Mutating an antibody Fv against a Pedobacter helix-turn-helix regulator

The target, a helix-turn-helix transcriptional regulator from Pedobacter: MKKEAGIVIKAIRLRLGYKQEYVAQKINISASLLGHIENGRVGLDIDKLYLLANLYHVLPRNILEIAIELYKNKTEDGLDRAISYITTK

The starting antibody Fv: VH: EVQLVESGGGLVQPGGSLRLSCATSGFTFSDYTMSWVRQPPGKALEWLGFIRSKANGETTEYSASVKGRFSISRDNSQSILYLQMNTLRAEDSATYYCAREFSFSQPIAYWGQGTSVTVSS VL: DIVMTQSPSSLAVSAGEKVTMSCKSSQSVYDEDDGTNYLAWYQQKPGQSPKLLIYWASTRHSGVPDRFTGSGSGTDFTLTINGVQAEDLAVYYCKQYYSLYTFGGGTKLELK

Computed backbone of the complex, before any changes:
């Protein structure tokens, strides 16, 4: 699951146009650690999920829901649409 | 299931024109950027151009090799992608692929089977 | 226009071997603001359409086996196959998608 969670939070950050260093600074971690979380090398813990969700103005459960769908379906199909939906509400 | 089916290939003389079609199914066509890619026999893949989604204005971009000779259009009501090829040359002989992309990472993830175009006198 | 150069043009290996192949871009395909290398790898088996293997330089597409690993950054990228299987015989293409799209010339993987 850490691969899929990383894909989702990276896709949201890119959708919103946020710099990696900016986001890392806002949640009080290094840009290197955020990069490792986004590429699935390091797991996304619940505290960081909550901080990222708040920063991105999305619900933590929506991040998890998209990641679970990506894991179960083994396809990125529909990922762009799902992220666009949760980031414009 | 995502499906992309190209048609309209064939034999054409140099200087001629040809219109390729790509029938799509299994996804909401208007939501996606679509590409054309070709491959001459035994040679490398070459990206030709794309047309953006409806939400992004359906604007087009082309490779330098075909800009001004080829044009891409889409019919969102019928879910069909088109490639109009004008002023064809022998070096345009190739298999032509229709391809679907994702917008956030923009990789081509889904490909058709291809249609063959031969430009010969 | 970003030119993509792949090497070698072909290589022959025995089943179970580790292989590496190189992809170099004429300009960086890394966006420092995004933290992203806009580099993908494709596999094309004889008589088939290409299949996406890797995007963002190192992220495996869904369903791609773990033996496929993408690495590198900026202008220098590597695809590695750890334990080649017979089904991996194909031509491998890199593609940049930082500025429009450009494919490399391909690396053909053959069985000894």
């Amino acid at each position: 699951m850490k691969k899929e969670a990383g894909i989702v939070i990276k896709a949201i950050r890119l959708r919103l146009g946020y710099k990696q260093e900016y986001v890392a600074q806002k949640i009080n971690i290094s840009a290197s650690l955020l990069g490792h979380i986004e590429n699935g090398r390091v797991g996304l813990d619940i505290d960081k999920l909550y901080l990222l969700a708040n920063l991105y103005h999305v619900l933590p459960r929506n991040i998890l829901e998209i990641a679970i769908e990506l894991y179960k379906n083994k396809t990125e199909d529909g990922l762009d649409r799902a992220i666009s939906y949760i980031t414009t509400k | 299931e995502v499906q992309l089916v190209e048609s309209g290939g064939g034999l054409v003389q140099p200087g001629g024109s040809l219109r390729l079609s790509c029938a799509t199914s299994g996804f909401t066509f208007s939501d996606y950027t679509m590409s054309w890619v070709r491959q001459p026999p035994g040679k490398a893949l070459e990206w030709l151009g794309f047309i953006r989604s409806k939400a992004n204005g359906e604007t087009t971009e082309y490779s330098a090799s075909v800009k001004g000779r080829f044009s891409i259009s889409r019919d969102n009501s019928q879910s069909i992608l088109y490639l109009q090829m004008n002023t064809l040359r022998a070096e345009d002989s190739a298999t032509y692929y229709c391809a679907r992309e994702f917008s956030f990472s923009q990789p081509i993830a889904y490909w058709g089977q291809g249609t063959s175009v031969t430009v010969s006198s | 226009d970003i030119v993509m150069t792949q090497s070698p043009s072909s290589l022959a290996v025995s089943a179970g071997e580790k292989v590496t192949m190189s992809c170099k871009s004429s300009q960086s395909v890394y966006d420092e603001d995004d933290g992203t290398n806009y580099l993908a790898w494709y596999q094309q088996k004889p008589g088939q359409s290409p299949k996406l293997l890797i995007y963002w330089a190192s992220t495996r597409h869904s369903g791609v086996p773990d033996r496929f690993t993408g690495s590198g950054s900026g202008t220098d990228f590597t695809l590695t196959i750890n334990g080649v299987q017979a089904e991996d015989l194909a031509v491998y293409y890199c593609k940049q998608y930082y500025s429009l799209y450009t494919f490399g010339g391909g690396t053909k993987l053959e069985l000894k």

Binder residues are marked heavy or light, and numbering runs sequentially along each chain, not by an antibody scheme. Binding has not been measured; all structures and outcomes here are computed predictions.

The site spans helices and loops of the target. In CDR-L1, light Asp33 forms a salt bridge with target Lys19 and a backbone hydrogen bond with target Gln20, while light Thr36 hydrogen-bonds to target Lys10. Light Trp56, in CDR-L2, lies against target Lys10 and Leu14. Target Glu76 takes hydrogen bonds from light Tyr55 and His61 and touches heavy Phe102. Further along CDR-H3, heavy Ser103 hydrogen-bonds to target Asp80, and heavy Phe104 rests on target Ala11, Leu79 and Asp80.

Mutant 1. Problem: Would mutating light aspartate 33 to tryptophan and light glycine 35 to asparagine help or hurt the interaction? Solution: Hurt, and badly, the prediction says. Light Asp33 pairs with target Lys19, and light Gly35 only grazes target Lys10 and Gln20; the mutant cannot be placed reliably on the target. Tryptophan cannot make the salt bridge, and asparagine may strain the loop, but either mutation could be responsible. Neither is kept.

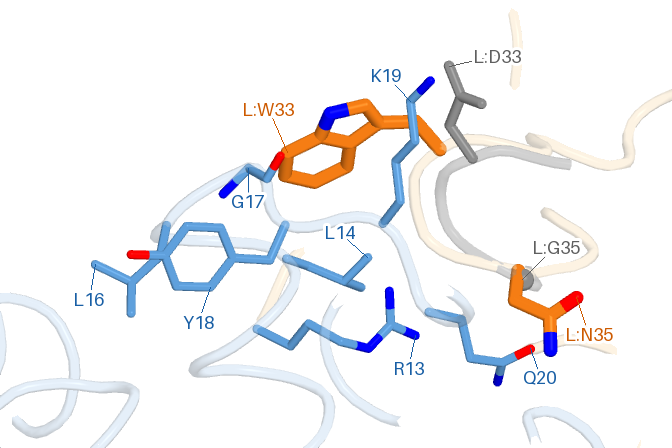
Light aspartate 33 to tryptophan and glycine 35 to asparagine are overlaid on the earlier pose near target Lys19 and Gln20, with old side chains gray, new ones orange and target residues blue. Throughout, dashed lines are the polar contacts of just the one model drawn; the discussion ignores those that don't recur across predictions.

Mutant 2. Problem: Could you advise whether heavy phenylalanine 104 to asparagine, with heavy tyrosine 110 to histidine, weakens or strengthens the grip? Solution: Neither, the predicted grip is essentially unchanged. Heavy 104 gives up its packing on target Ala11, Leu79 and Asp80. However, heavy His110 hydrogen-bonds to target Asp77, which the tyrosine only brushes, and heavy Ser103 settles against target Asp80. These CDR-H3 gains and losses may cancel. The starting design stays.

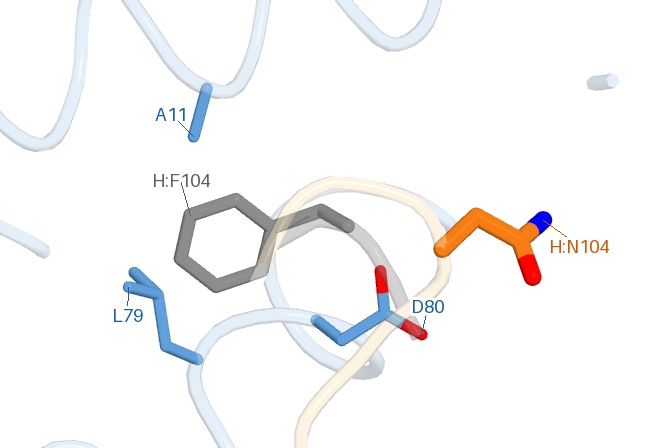
Heavy phenylalanine 104 to asparagine is shown with target Ala11, Leu79 and Asp80.

Mutant 3. Problem: Is the mutant with heavy aspartate 31 to serine and light tyrosine 55 to valine predicted to bind more strongly? Solution: No, it appears to bind far more weakly. No dependable pose emerges. Heavy Asp31, in CDR-H1, has no steady contact to lose, whereas the framework residue light Tyr55 both packs against and hydrogen-bonds to target Glu76. The short, nonpolar valine is therefore the likelier cause. Both are dropped.

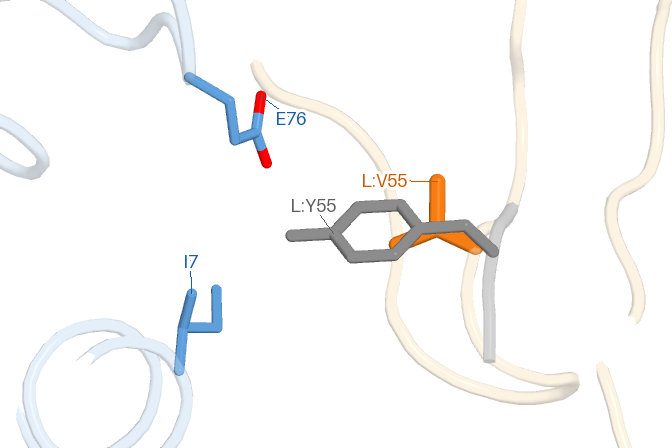
Light tyrosine 55 to valine is overlaid on the earlier pose beside target Ile7 and Glu76.

Mutant 4. Problem: Does light tryptophan 56 to glutamate leave binding intact? Solution: No, it severely impairs predicted binding. The tryptophan covers target Lys10 and Leu14, and without it the model finds no convincing placement. Glutamate might seem a good partner for lysine, but this patch probably needs a broad ring against the leucine and the lysine's hydrocarbon stem. Tryptophan stays.

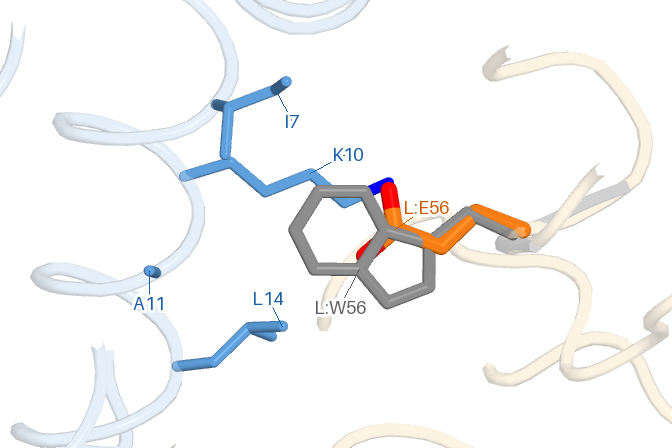
Light tryptophan 56 to glutamate is overlaid on the earlier pose with target Ile7, Lys10, Ala11 and Leu14.

Mutant 5. Problem: Would light tyrosine 55 to asparagine help or hurt the interaction? Solution: Hurt, by a large predicted margin. The binder's position becomes uncertain. Asparagine can form hydrogen bonds, but it probably lacks the reach and flat surface that tyrosine offers target Glu76. This mutation is discarded, and it supports the suspicion about light 55 in mutant 3.

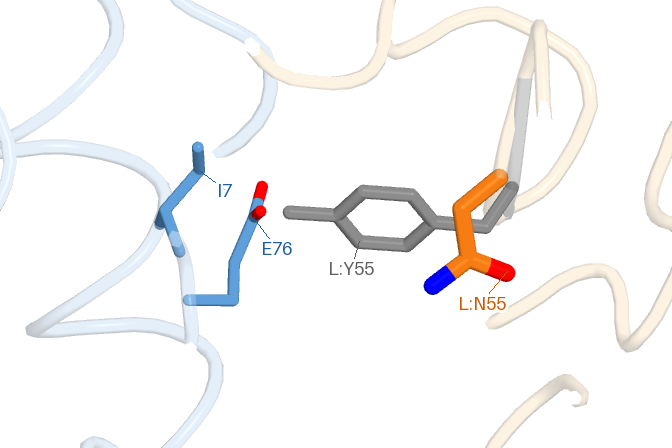
Light tyrosine 55 to asparagine is overlaid on the earlier pose near target Ile7 and Glu76.

Mutant 6. Problem: Could you tell me whether heavy phenylalanine 104 to tyrosine, with light aspartate 33 to leucine, weakens or strengthens the grip? Solution: It greatly weakens the modelled grip. Leucine cannot pair with the charge of target Lys19, and tyrosine brings a hydroxyl toward the nonpolar target Ala11 and Leu79. With no trustworthy pose, the two effects cannot be separated. Neither is kept.

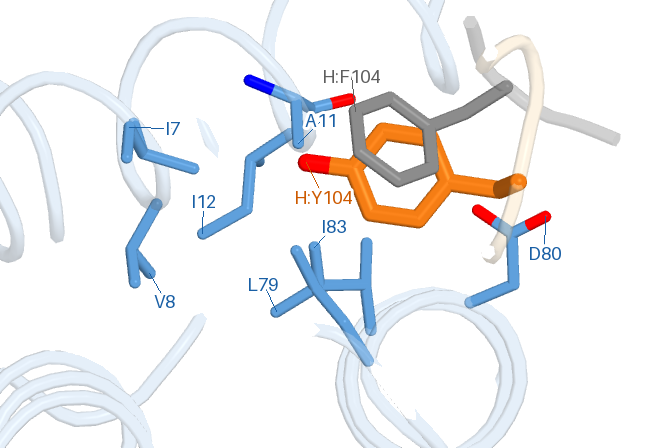
Heavy phenylalanine 104 to tyrosine is overlaid on the earlier pose among target Ala11, Leu79, Asp80 and Ile83.

Mutant 7. Problem: Is the mutant with heavy phenylalanine 102 to tyrosine and light aspartate 33 to methionine predicted to bind more strongly? Solution: No, it appears much weaker. It has no reliable docking position. Tyrosine preserves the ring that meets target Glu76, while methionine removes the charge facing target Lys19, so the light mutation is the more plausible cause. The starting design remains the best design so far.

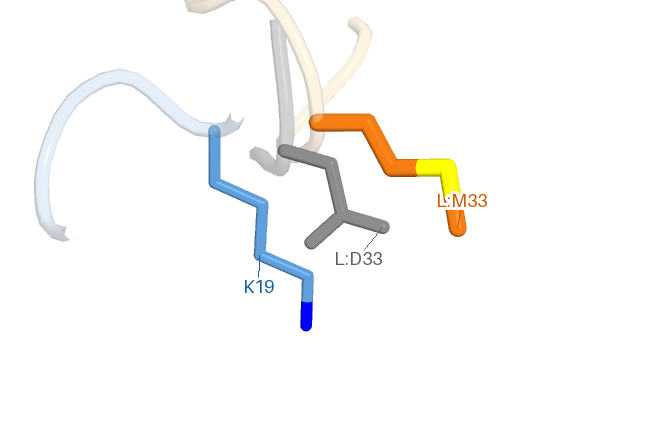
Light aspartate 33 to methionine is overlaid on the earlier pose next to target Lys19.

Mutant 8. Problem: Do heavy tyrosine 110 to tryptophan and light arginine 60 to isoleucine leave binding intact? Solution: Yes, and they are predicted to improve it. Heavy Trp110 lies against target Asp77, which the smaller tyrosine hardly reaches. In CDR-L2, light Arg60's backbone hydrogen bond to target Lys3 gives way to glancing contacts with target Lys3 and Glu76. The larger ring may help, as may removing a positive charge near a lysine. Both mutations are carried forward.

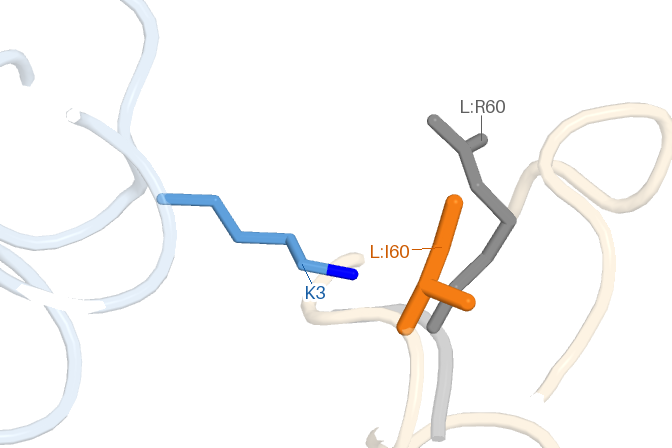
Light arginine 60 to isoleucine is shown beside target Lys3.

Mutant 9. Problem: Would heavy phenylalanine 104 to leucine and light tyrosine 55 to histidine help or hurt? Solution: Hurt, according to the prediction. In the best design so far, heavy Phe104 rests on target Arg15, Asp80 and Ile83; leucine makes no lasting contact. Light His55 retains both packing and hydrogen bonding with target Glu76, although light Ser62 loses its hydrogen bond to that residue. Histidine seems a partial substitute for tyrosine, but either mutation could explain the decline. Both are dropped.

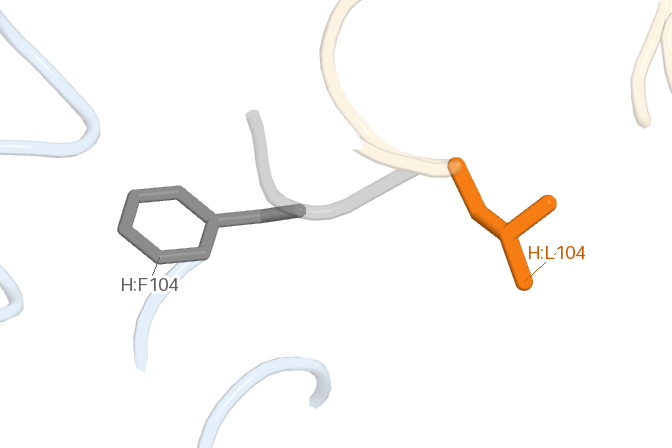
Heavy phenylalanine 104 to leucine is shown with the old binder laid onto the new pose and no target residue near enough to draw.

Mutant 10. Problem: Could you advise whether heavy alanine 55 to glutamate, with heavy phenylalanine 102 to tyrosine, weakens or strengthens the grip? Solution: It strengthens the predicted grip. Heavy 55, in CDR-H2, goes from no steady contact to brushing target Arg15, and the ring at heavy 102 shifts from target Glu76 to Asp80. Hydrogen bonds from heavy Ser103 to target Asp80 and light His61 to target Glu76 are lost, so the contacts explain the gain poorly, though attraction between glutamate and arginine may contribute. Both are kept, and the tyrosine's presence here further implicates the methionine in mutant 7.

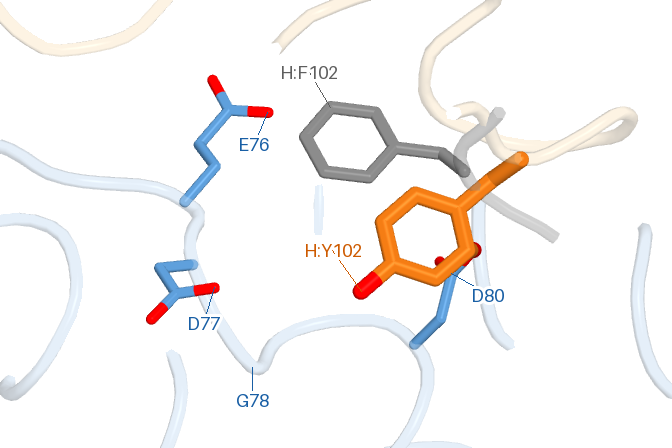
Heavy phenylalanine 102 to tyrosine is shown with target Glu76, Asp77 and Asp80.

Mutant 11. Problem: Is the mutant with heavy tyrosine 102 to lysine and light threonine 36 to serine predicted to bind more strongly? Solution: No, it appears to bind far more weakly. The model cannot settle on a pose. Lysine offers target Asp80 an opposite charge but removes the ring resting there. Serine keeps the hydroxyl of light Thr36 but lacks a methyl that may support packing on target Lys10. Either loss could matter, and neither mutation is retained.

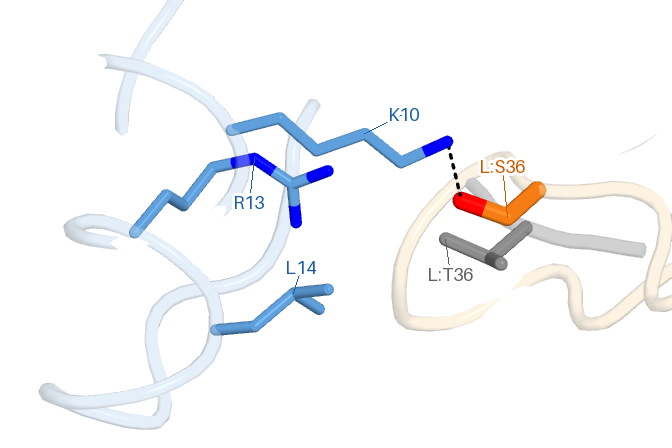
Light threonine 36 to serine is shown with target Lys10, Arg13 and Leu14.

Mutant 12. Problem: Do heavy glutamine 106 to asparagine and light serine 62 to glutamate leave binding intact? Solution: No, computed binding suffers greatly. Heavy 106, in CDR-H3, has no stable contact in either form. Light Ser62 fits against target Lys74, Thr75 and Glu76 and hydrogen-bonds to the last. Glutamate instead touches target Leu70 and sits near the like-charged target Glu4. Light Trp56 gains contact with target Ile7, but light Ile60 loses a backbone hydrogen bond to target Lys3 that the best design so far has regained. Repulsion and lost loop contacts are plausible causes. Both mutations are discarded.

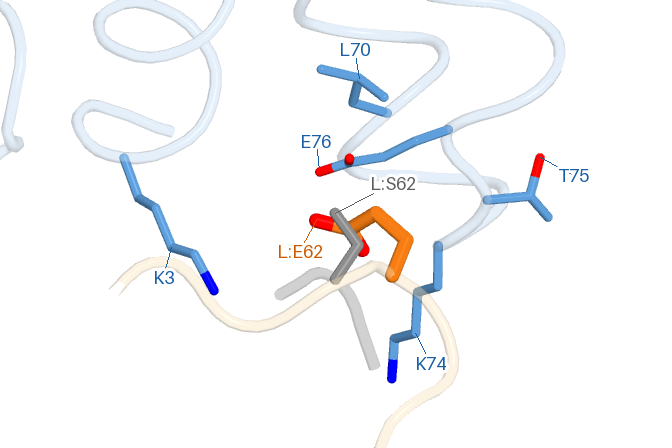
Light serine 62 to glutamate is shown with target Leu70, Lys74, Thr75 and Glu76.

Mutant 13. Problem: Would light aspartate 33 to serine and light tyrosine 55 to leucine help or hurt? Solution: Hurt, and the predicted loss is large. No credible pose remains. Serine has no charge for target Lys19, and leucine has neither ring nor hydroxyl for target Glu76, so both may contribute. Neither is kept.

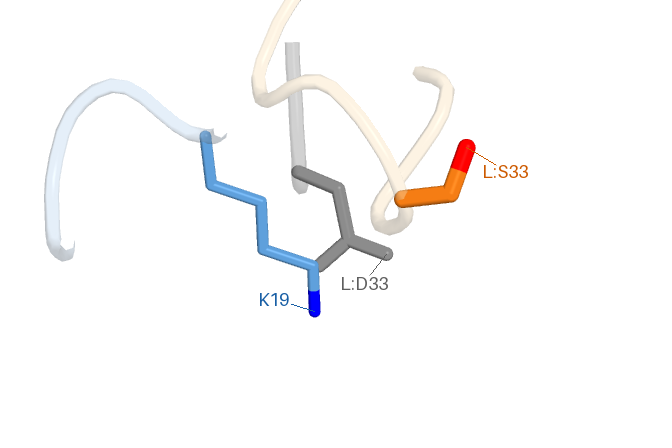
Light aspartate 33 to serine is shown beside target Lys19.

Mutant 14. Problem: Could you tell me whether heavy proline 107 to valine weakens or strengthens the grip? Solution: It greatly strengthens the modelled grip. Neither residue steadily touches the target, so the effect seems indirect: replacing a rigid proline may let CDR-H3 sit differently. Heavy Phe104 gains packing on target Glu76 and a backbone hydrogen bond to target Asp80, and light Trp56 reaches target Ile7. Meanwhile heavy Tyr102 leaves target Asp80, and light His61 and Ser62 lose packing on target Glu76. Valine is carried forward.

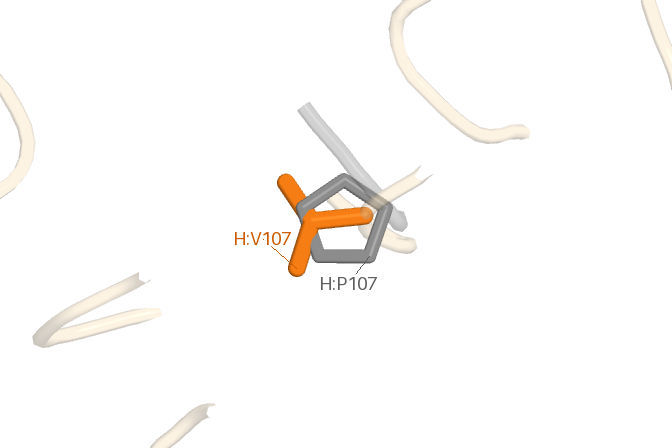
Heavy proline 107 to valine is shown with no target residue near enough to draw.

Mutant 15. Problem: Is the mutant with heavy tyrosine 32 to asparagine and light aspartate 33 to asparagine predicted to bind more strongly? Solution: No, it appears far weaker. Heavy 32, in CDR-H1, loses its packing against target Asp80. Light Asn33 still touches target Lys19 and keeps the backbone bond to target Gln20, but the salt bridge is gone. The missing charge, the missing ring or both may be responsible. Both mutations are dropped.

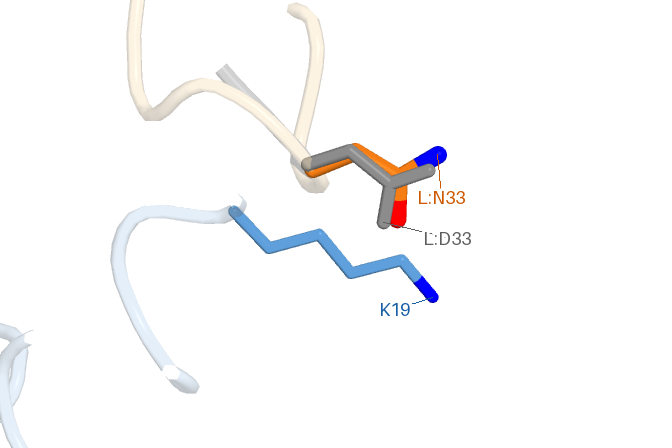
Light aspartate 33 to asparagine is shown beside target Lys19.

The best design overall is mutant 14, which has a confidently modelled interface and is predicted to bind far better than the start. It carries heavy Glu55, Tyr102, Val107 and Trp110, together with light Ile60.

Its sequence: VH: EVQLVESGGGLVQPGGSLRLSCATSGFTFSDYTMSWVRQPPGKALEWLGFIRSKENGETTEYSASVKGRFSISRDNSQSILYLQMNTLRAEDSATYYCAREYSFSQVIAWWGQGTSVTVSS VL: DIVMTQSPSSLAVSAGEKVTMSCKSSQSVYDEDDGTNYLAWYQQKPGQSPKLLIYWASTIHSGVPDRFTGSGSGTDFTLTINGVQAEDLAVYYCKQYYSLYTFGGGTKLELK

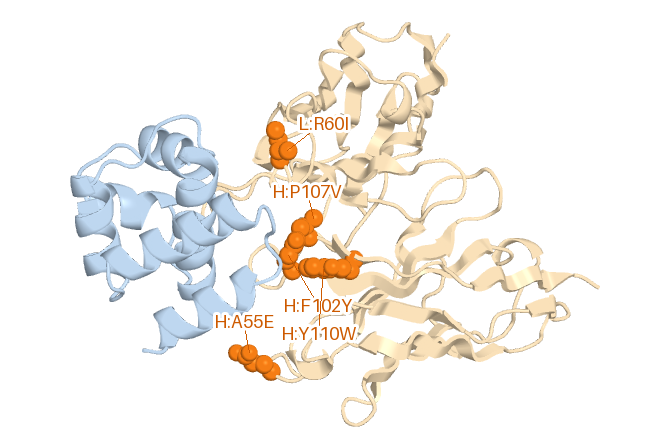
The whole final complex is shown with the target pale blue, the binder pale orange and side chains that differ from the start as orange spheres.

What does this target want from a binder? On the light chain, the predictions favor tyrosine at 55 for target Glu76 and tryptophan at 56 for target Ile7, Lys10 and Leu14, each supported by a single mutation. They also favor aspartate at light 33 for target Lys19: every replacement fares much worse, though always alongside another mutation. Paired mutations likewise suggest keeping a small hydrogen-bonding serine at light 62 and threonine at light 36.

On the heavy chain, the predictions favor aromatic rings at 32, 102, 104 and 110 against the target stretch from Glu76 to Asp80, although loss of the ring at heavy 104 can apparently be offset. They strongly favor valine over proline at heavy 107, probably for loop shape. They discourage an acidic residue at light 62, and trading a well-packed ring for a charge merely because an opposite charge lies nearby.